Biochemist: The target is a 2Fe-2S ferredoxin from Pseudomonadota: MTRIVFRTPQGTDRECEAGIGESLMAVARNHAIHGIEAECGGALSCGTCHVYLTAPASAVLPAPSEAESSMLEVVAAERRSDSRLACQIAITPDLSGLFVEIPATQF

The starting design is a 64-residue minibinder: SKRKVIKKYERKLRIHKRVFIEVTVPPYVKGELSESEFLEELKAFEHKARHLFLNMLRELEALN

A model of the two together, with the target as the first chain:
Amino acid sequence: MTRIVFRTPQGTDRECEAGIGESLMAVARNHAIHGIEAECGGALSCGTCHVYLTAPASAVLPAPSEAESSMLEVVAAERRSDSRLACQIAITPDLSGLFVEIPATQF
Amino acid sequence: SKRKVIKKYERKLRIHKRVFIEVTVPPYVKGELSESEFLEELKAFEHKARHLFLNMLRELEALN
Repeated sequence: MTRIVFRTPQGTDRECEAGIGESLMAVARNHAIHGIEAECGGALSCGTCHVYLTAPASAVLPAPSEAESSMLEVVAAERRSDSRLACQIAITPDLSGLFVEIPATQF
Repeated sequence: SKRKVIKKYERKLRIHKRVFIEVTVPPYVKGELSESEFLEELKAFEHKARHLFLNMLRELEALN
């Protein structure tokens, strides 16, 4: 199990236990974390799972793919250097303690 | 300026279309996505495109 903390747009921190291999988007959905809409099934077509990930736990992640980087250009909130799409992140034990900030809007 | 806002969203819509064509269409053509999975992705694509237009209009209104 991997411990993930989500900060909602309202500033509330929610701690979740995540299964290895789940997407970060699925973790948020399964714990009813507000602010990640995730209308698509995890493909890059919607761009509504935008999050900000805080180092150092995020540092173990591979860089976003070209397709993810392109979709990050069209997210509704400001793109930052720590922007990722939650559907593209699989939970591993190395991510325990990952802090996920949810942007103010996905649309 | 209003022209800058229009150009910004023109670019965003172009990128959004390109990603769908390059990422979602080929797996469907290859049989790696079912028709129902593809239609779910298309619906999500359309919803995002609609909001790109709505956000453009919102930004133009803010400049009045």

Where do they meet?

Structural biologist: Binder helix 1 lies against target Ser70, Met71, Glu73 and Val74. Helix 2 covers the target's loop from Glu39 to Cys46 and reaches its Phe107. All structures and binding outcomes here are computed, with no experimental support.

Biochemist: Call the best design so far the parent sequence. Is its Ile15→Phe mutant a stronger binder?

Structural biologist: No, it is predicted weaker. Ile15 rests on target Ser70, Glu73 and Val74. The mutant has no reliable pose, perhaps because the ring is too bulky there.

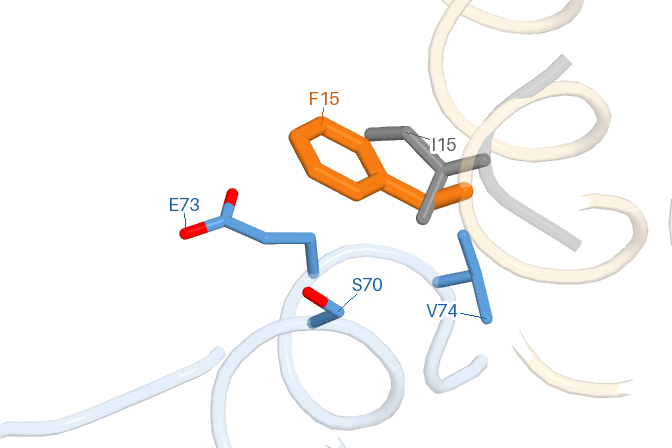
Ile15→Phe overlaid on the parent's pose near target Ser70, Glu73 and Val74, with the old side chain gray, the new orange and target residues blue. Each close-up shows one of several predicted models, with close polar atoms joined by dashes; the text goes by what most predictions agree on, which may be fewer bonds.

Biochemist: How does Val19→Gly + Glu41→Met stack up?

Structural biologist: Behind the parent in prediction, with uncertain docking. Val19 contacts target Met71, and Glu41 hydrogen-bonds to target Gly41 and Ser45. Glycine removes a side chain and methionine a polar tip, so either could matter.

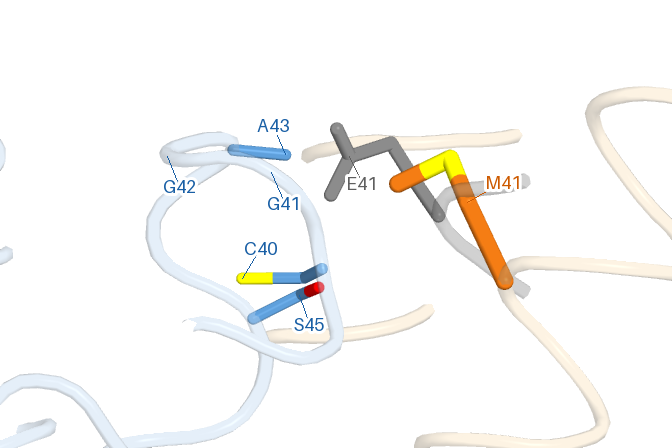
Glu41→Met beside target Cys40, Gly41, Ala43 and Ser45.

Biochemist: Is binding better after His16→Phe + Glu40→Phe?

Structural biologist: Better, the models say, so this becomes the parent. Both old residues only graze the target. Phe16 sits against target Ser45, Cys46, Met71 and Val74, and Phe40 against target Cys40, while binder Lys48 gains a hydrogen bond to target Gln106's backbone. Either ring may help by burying nonpolar surface.

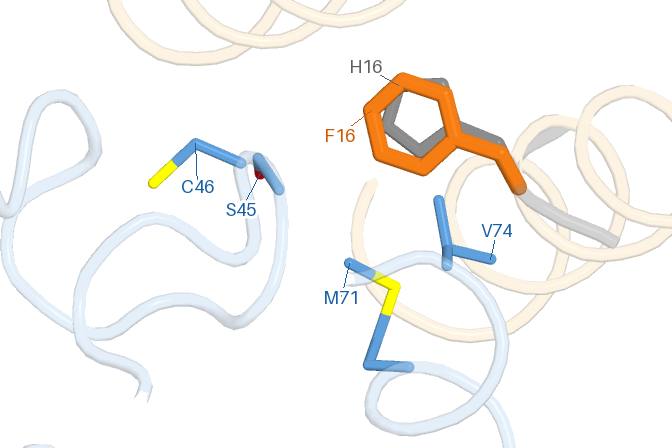
His16→Phe among target Ser45, Cys46, Met71 and Val74.

Biochemist: Does Phe16→Leu + Ala44→Ser bind more strongly?

Structural biologist: No, it is predicted far weaker and cannot be placed confidently. Leucine may underfill the ring's space, or serine may be too polar where Ala44 meets target Glu39 and Cys40.

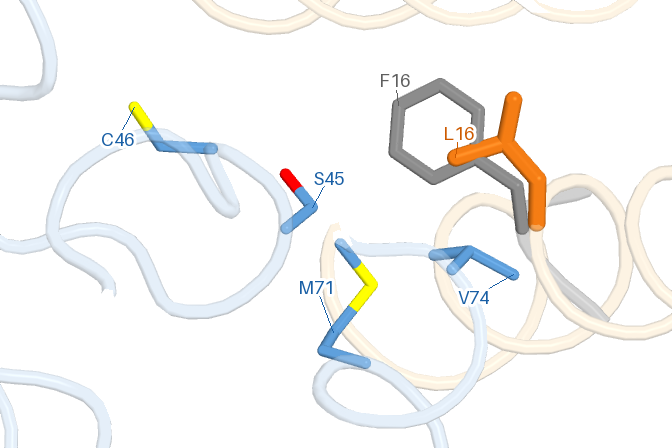
Phe16→Leu near target Ser45, Cys46, Met71 and Val74.

Biochemist: Where does Val23→Ala + Leu52→Tyr stand?

Structural biologist: Behind in prediction, without a dependable pose. Val23 only brushes target Ala43 and Ala67, and Leu52 target Val74, so contacts explain little.

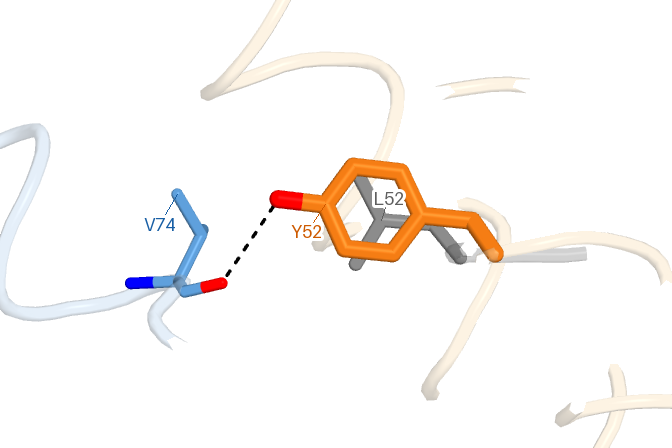
Leu52→Tyr near target Val74.

Biochemist: Does Glu41→Ile improve binding?

Structural biologist: Yes, greatly in the prediction, and it joins the parent sequence. Glutamate touches target Cys40, Ala43 and Ser45, hydrogen-bonding to the serine; isoleucine contacts just Ala43. A nonpolar group probably avoids the cost of pulling a charge out of water.

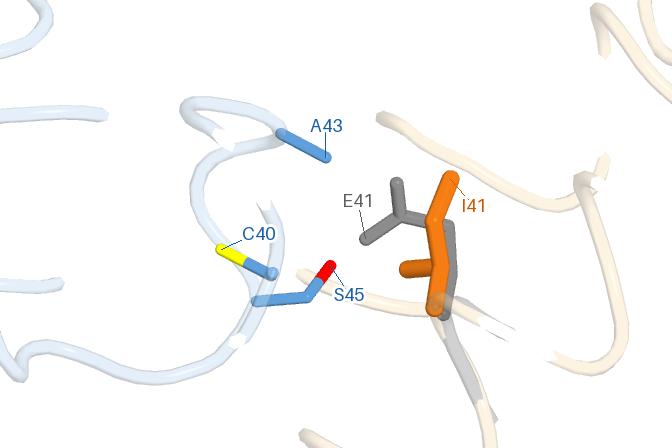
Glu41→Ile beside target Cys40, Ala43 and Ser45.

Biochemist: Is Leu52→Pro a stronger binder?

Structural biologist: No, it is predicted much weaker, with no trustworthy pose. Leu52 hardly reaches target Val74, so the likelier cause is proline disrupting helix 2.

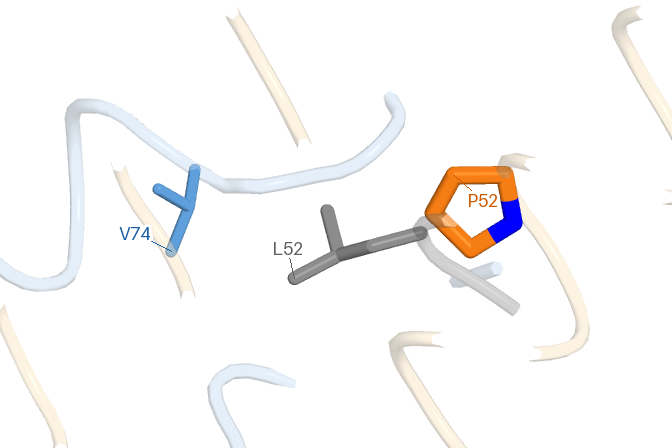
Leu52→Pro near target Val74.

Biochemist: How does Val23→Thr + Phe45→Ile compare?

Structural biologist: Far behind, as modelled. Position 23 stays peripheral. Ile45 presses on target Ser45, which Phe45 only skims, but binder Phe16 loses that serine and binder Lys48 loses target Cys46. The new contact may come at their expense.

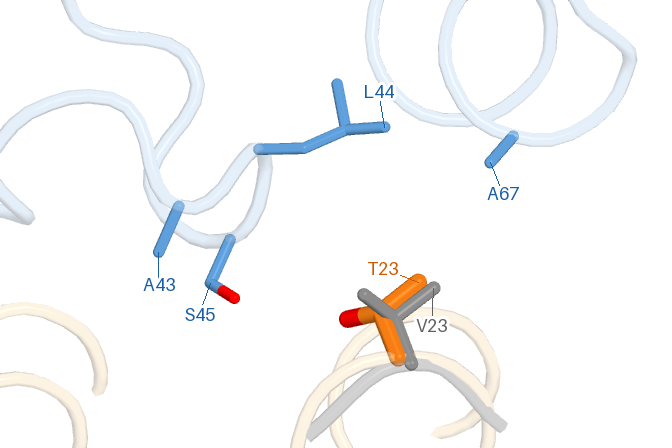
Val23→Thr near target Ala43, Leu44, Ser45 and Ala67.

Biochemist: Is binding better after Phe16→Glu + Lys48→Tyr?

Structural biologist: It is predicted much worse, and the docking is uncertain. Glutamate would put a charge beside target Met71 and Val74. Tyrosine removes the amine with which Lys48 bonds to the backbones of target Val74 and Gln106. Either could be costly.

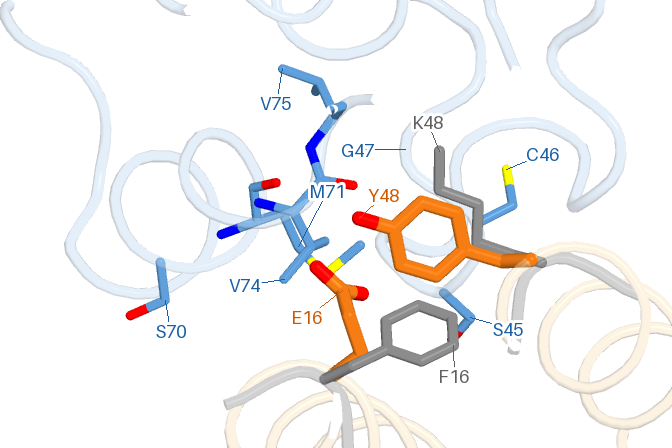
Phe16→Glu + Lys48→Tyr overlaid on the parent's pose near target Cys46, Met71 and Val74.

Biochemist: Is Arg18→Lys any stronger?

Structural biologist: No, it is predicted equivalent, so the parent stays. Arginine skims target Ser70, and lysine keeps the charge without making any lasting contact.

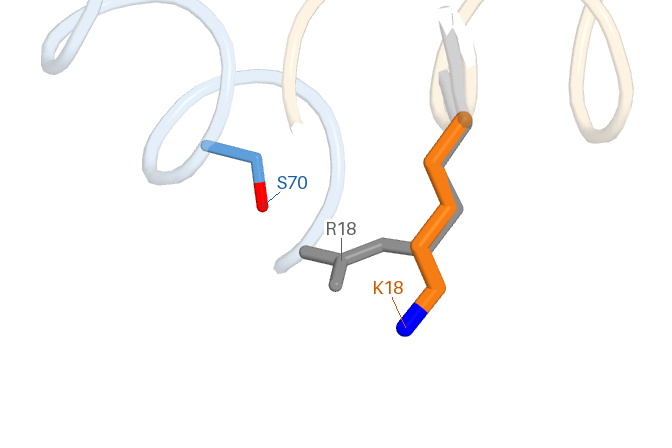
Arg18→Lys near target Ser70.

Biochemist: How does Val23→Ile stack up?

Structural biologist: Roughly level in prediction, and it is not kept. The extra carbon turns a glancing contact with target Ala67 into packing, apparently too little to matter.

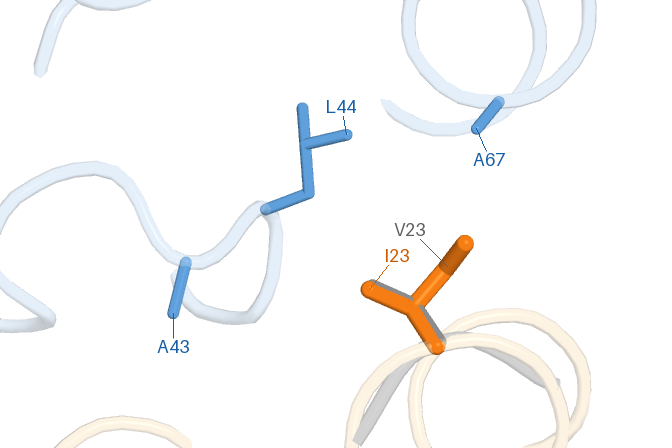
Val23→Ile near target Ala43, Leu44 and Ala67.

Biochemist: Does Phe16→Tyr + Lys48→Gln improve binding?

Structural biologist: No, the computed result is far worse. Tyr16 hydrogen-bonds to target Ser45's backbone but leaves target Val74. Gln48 trades lysine's backbone bonds to target Val74 and Gln106 for one to Cys46. The new bonds seem not to repay the losses.

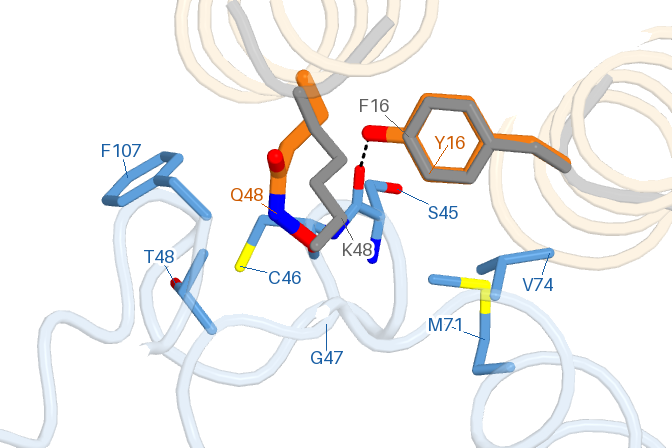
Phe16→Tyr + Lys48→Gln near target Ser45, Cys46, Met71 and Val74.

Biochemist: Is Ala44→His + His47→Arg a stronger binder?

Structural biologist: No, it is predicted far weaker. His44 adds a bond to target Glu39's backbone, but Arg47 loses His47's hydrogen bond to that glutamate, keeping only target Phe107. Binder Lys48 leaves target Cys46, while helix 1 gains contacts. The larger side chains may shift the fit.

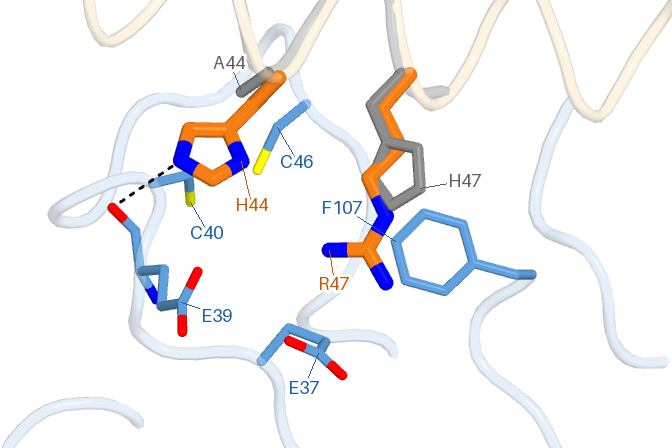
Ala44→His + His47→Arg near target Glu39, Cys40 and Phe107.

Biochemist: Where does Ile41→Gln stand?

Structural biologist: Behind, by prediction. Glutamine still meets target Ala43, and binder Phe20 gains target Ser45. However, binder Thr24 loses its hydrogen bond to that serine, and binder Lys48 loses target Cys46. Even an uncharged polar group seems less suitable than isoleucine.

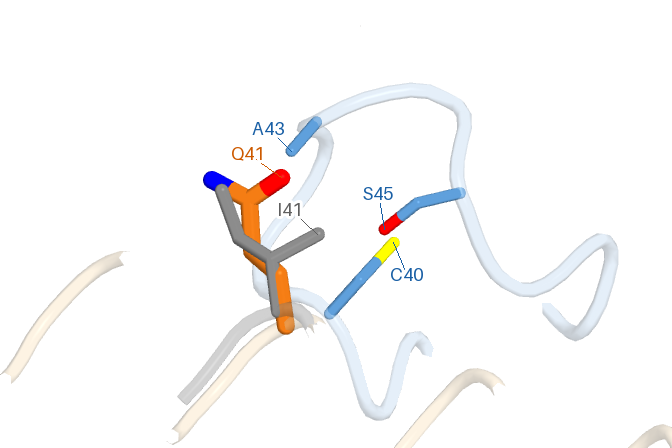
Ile41→Gln beside target Cys40, Ala43 and Ser45.

Biochemist: Is binding better after Phe40→Arg + Lys48→Gln?

Structural biologist: It is predicted worse. Arg40 replaces packing against target Cys40 with a bond to its backbone, and Gln48 again swaps lysine's bonds for one to target Cys46. Target Val74 gains binder Leu52 but loses binder Lys12. Neither substitution can be singled out.

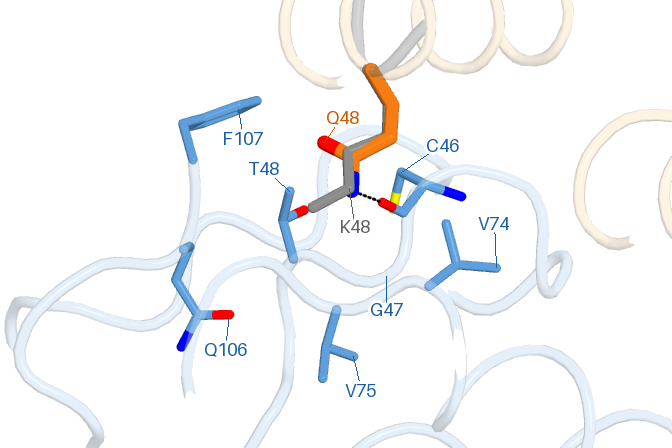
Lys48→Gln near target Cys46, Val74 and Gln106.

Biochemist: Does Phe16→His + His47→Arg bind more strongly?

Structural biologist: No, it is modelled as far weaker, although Arg47 forms a salt bridge with target Glu39. Arg47 leaves target Phe107, and His16 bonds to target Ser45's backbone but packs only against Met71. Binder Thr24 and Lys48 lose bonds to target Ser45 and Gln106, respectively. The new polar contacts apparently cannot compensate.

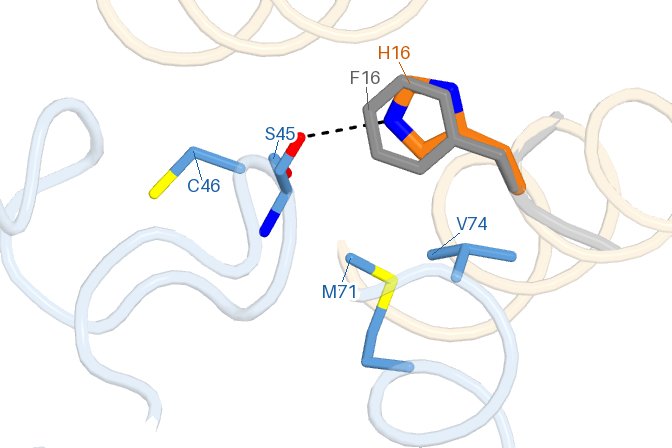
Phe16→His among target Ser45, Cys46, Met71 and Val74.

Biochemist: How does Phe45→Tyr compare?

Structural biologist: About level in prediction, so the parent stands. Both rings only graze target Ser45, and the hydroxyl finds no target partner.

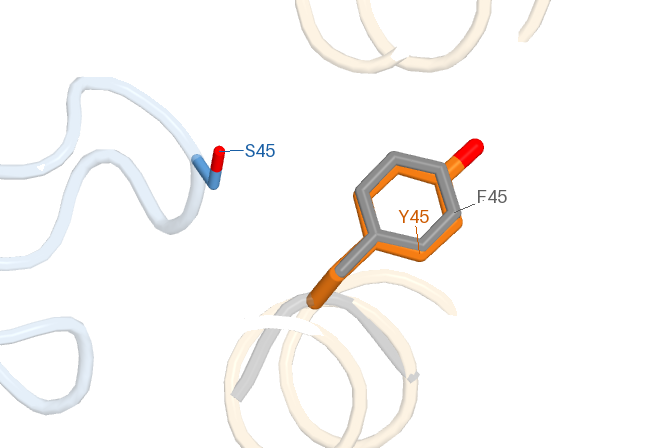
Phe45→Tyr near target Ser45.

Biochemist: Is binding better after Pro26→Lys + Phe45→His?

Structural biologist: Yes, it is predicted better, and both are kept. His45 hydrogen-bonds to target Ser45's backbone, which phenylalanine's ring cannot do. Binder Phe20, Val23 and Lys48 gain contacts with target Ser45, Leu44 and Gly47, respectively. Position 26 makes no lasting target contact either way, but removing proline may relax helix 1, so the credit is unresolved.

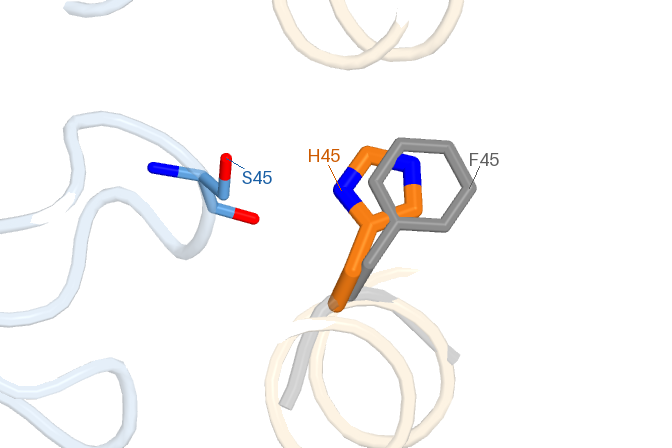
Phe45→His near target Ser45.

Biochemist: Which design is best overall?

Structural biologist: The one with His16→Phe + Pro26→Lys + Glu40→Phe + Glu41→Ile + Phe45→His, confidently modelled and predicted to bind far better than the start: SKRKVIKKYERKLRIFKRVFIEVTVKPYVKGELSESEFLFILKAHEHKARHLFLNMLRELEALN

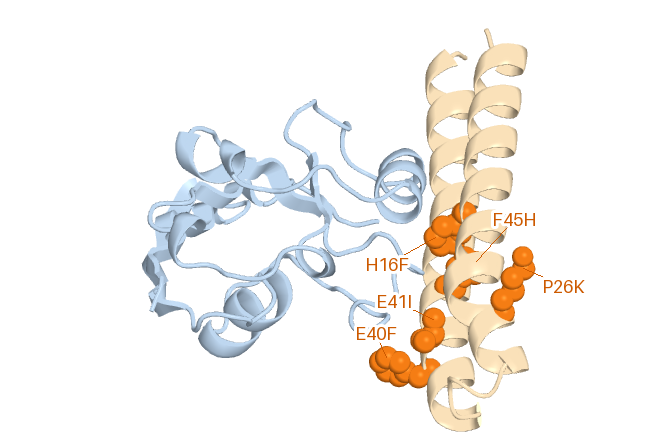
The final complex, with the target pale blue, the binder pale orange and side chains differing from the start as orange spheres.

Biochemist: What does this target want from a binder?

Structural biologist: The predictions favor nonpolar packing with well-placed hydrogen bonds. The clearest single-substitution evidence supports isoleucine at 41, against target Ala43, and at 15, against the target's helix. Paired substitutions suggest Phe16 between the target's loop and helix, Phe40 and a small Ala44 by target Cys40, His47 at target Glu39 and Phe107, and Lys48 and His45 bonding to the target's backbone. Binder Arg11 and Lys12 hold target Glu73, though neither is varied.

Positions 18 and 23 tolerate conservative changes. The models disfavor glutamate or glutamine at 41, phenylalanine at 15 and proline at 52, and every mutant replacing Phe16, His47 or Lys48 falls behind, always with a second substitution present. Avoid trading established packing for an extra polar contact.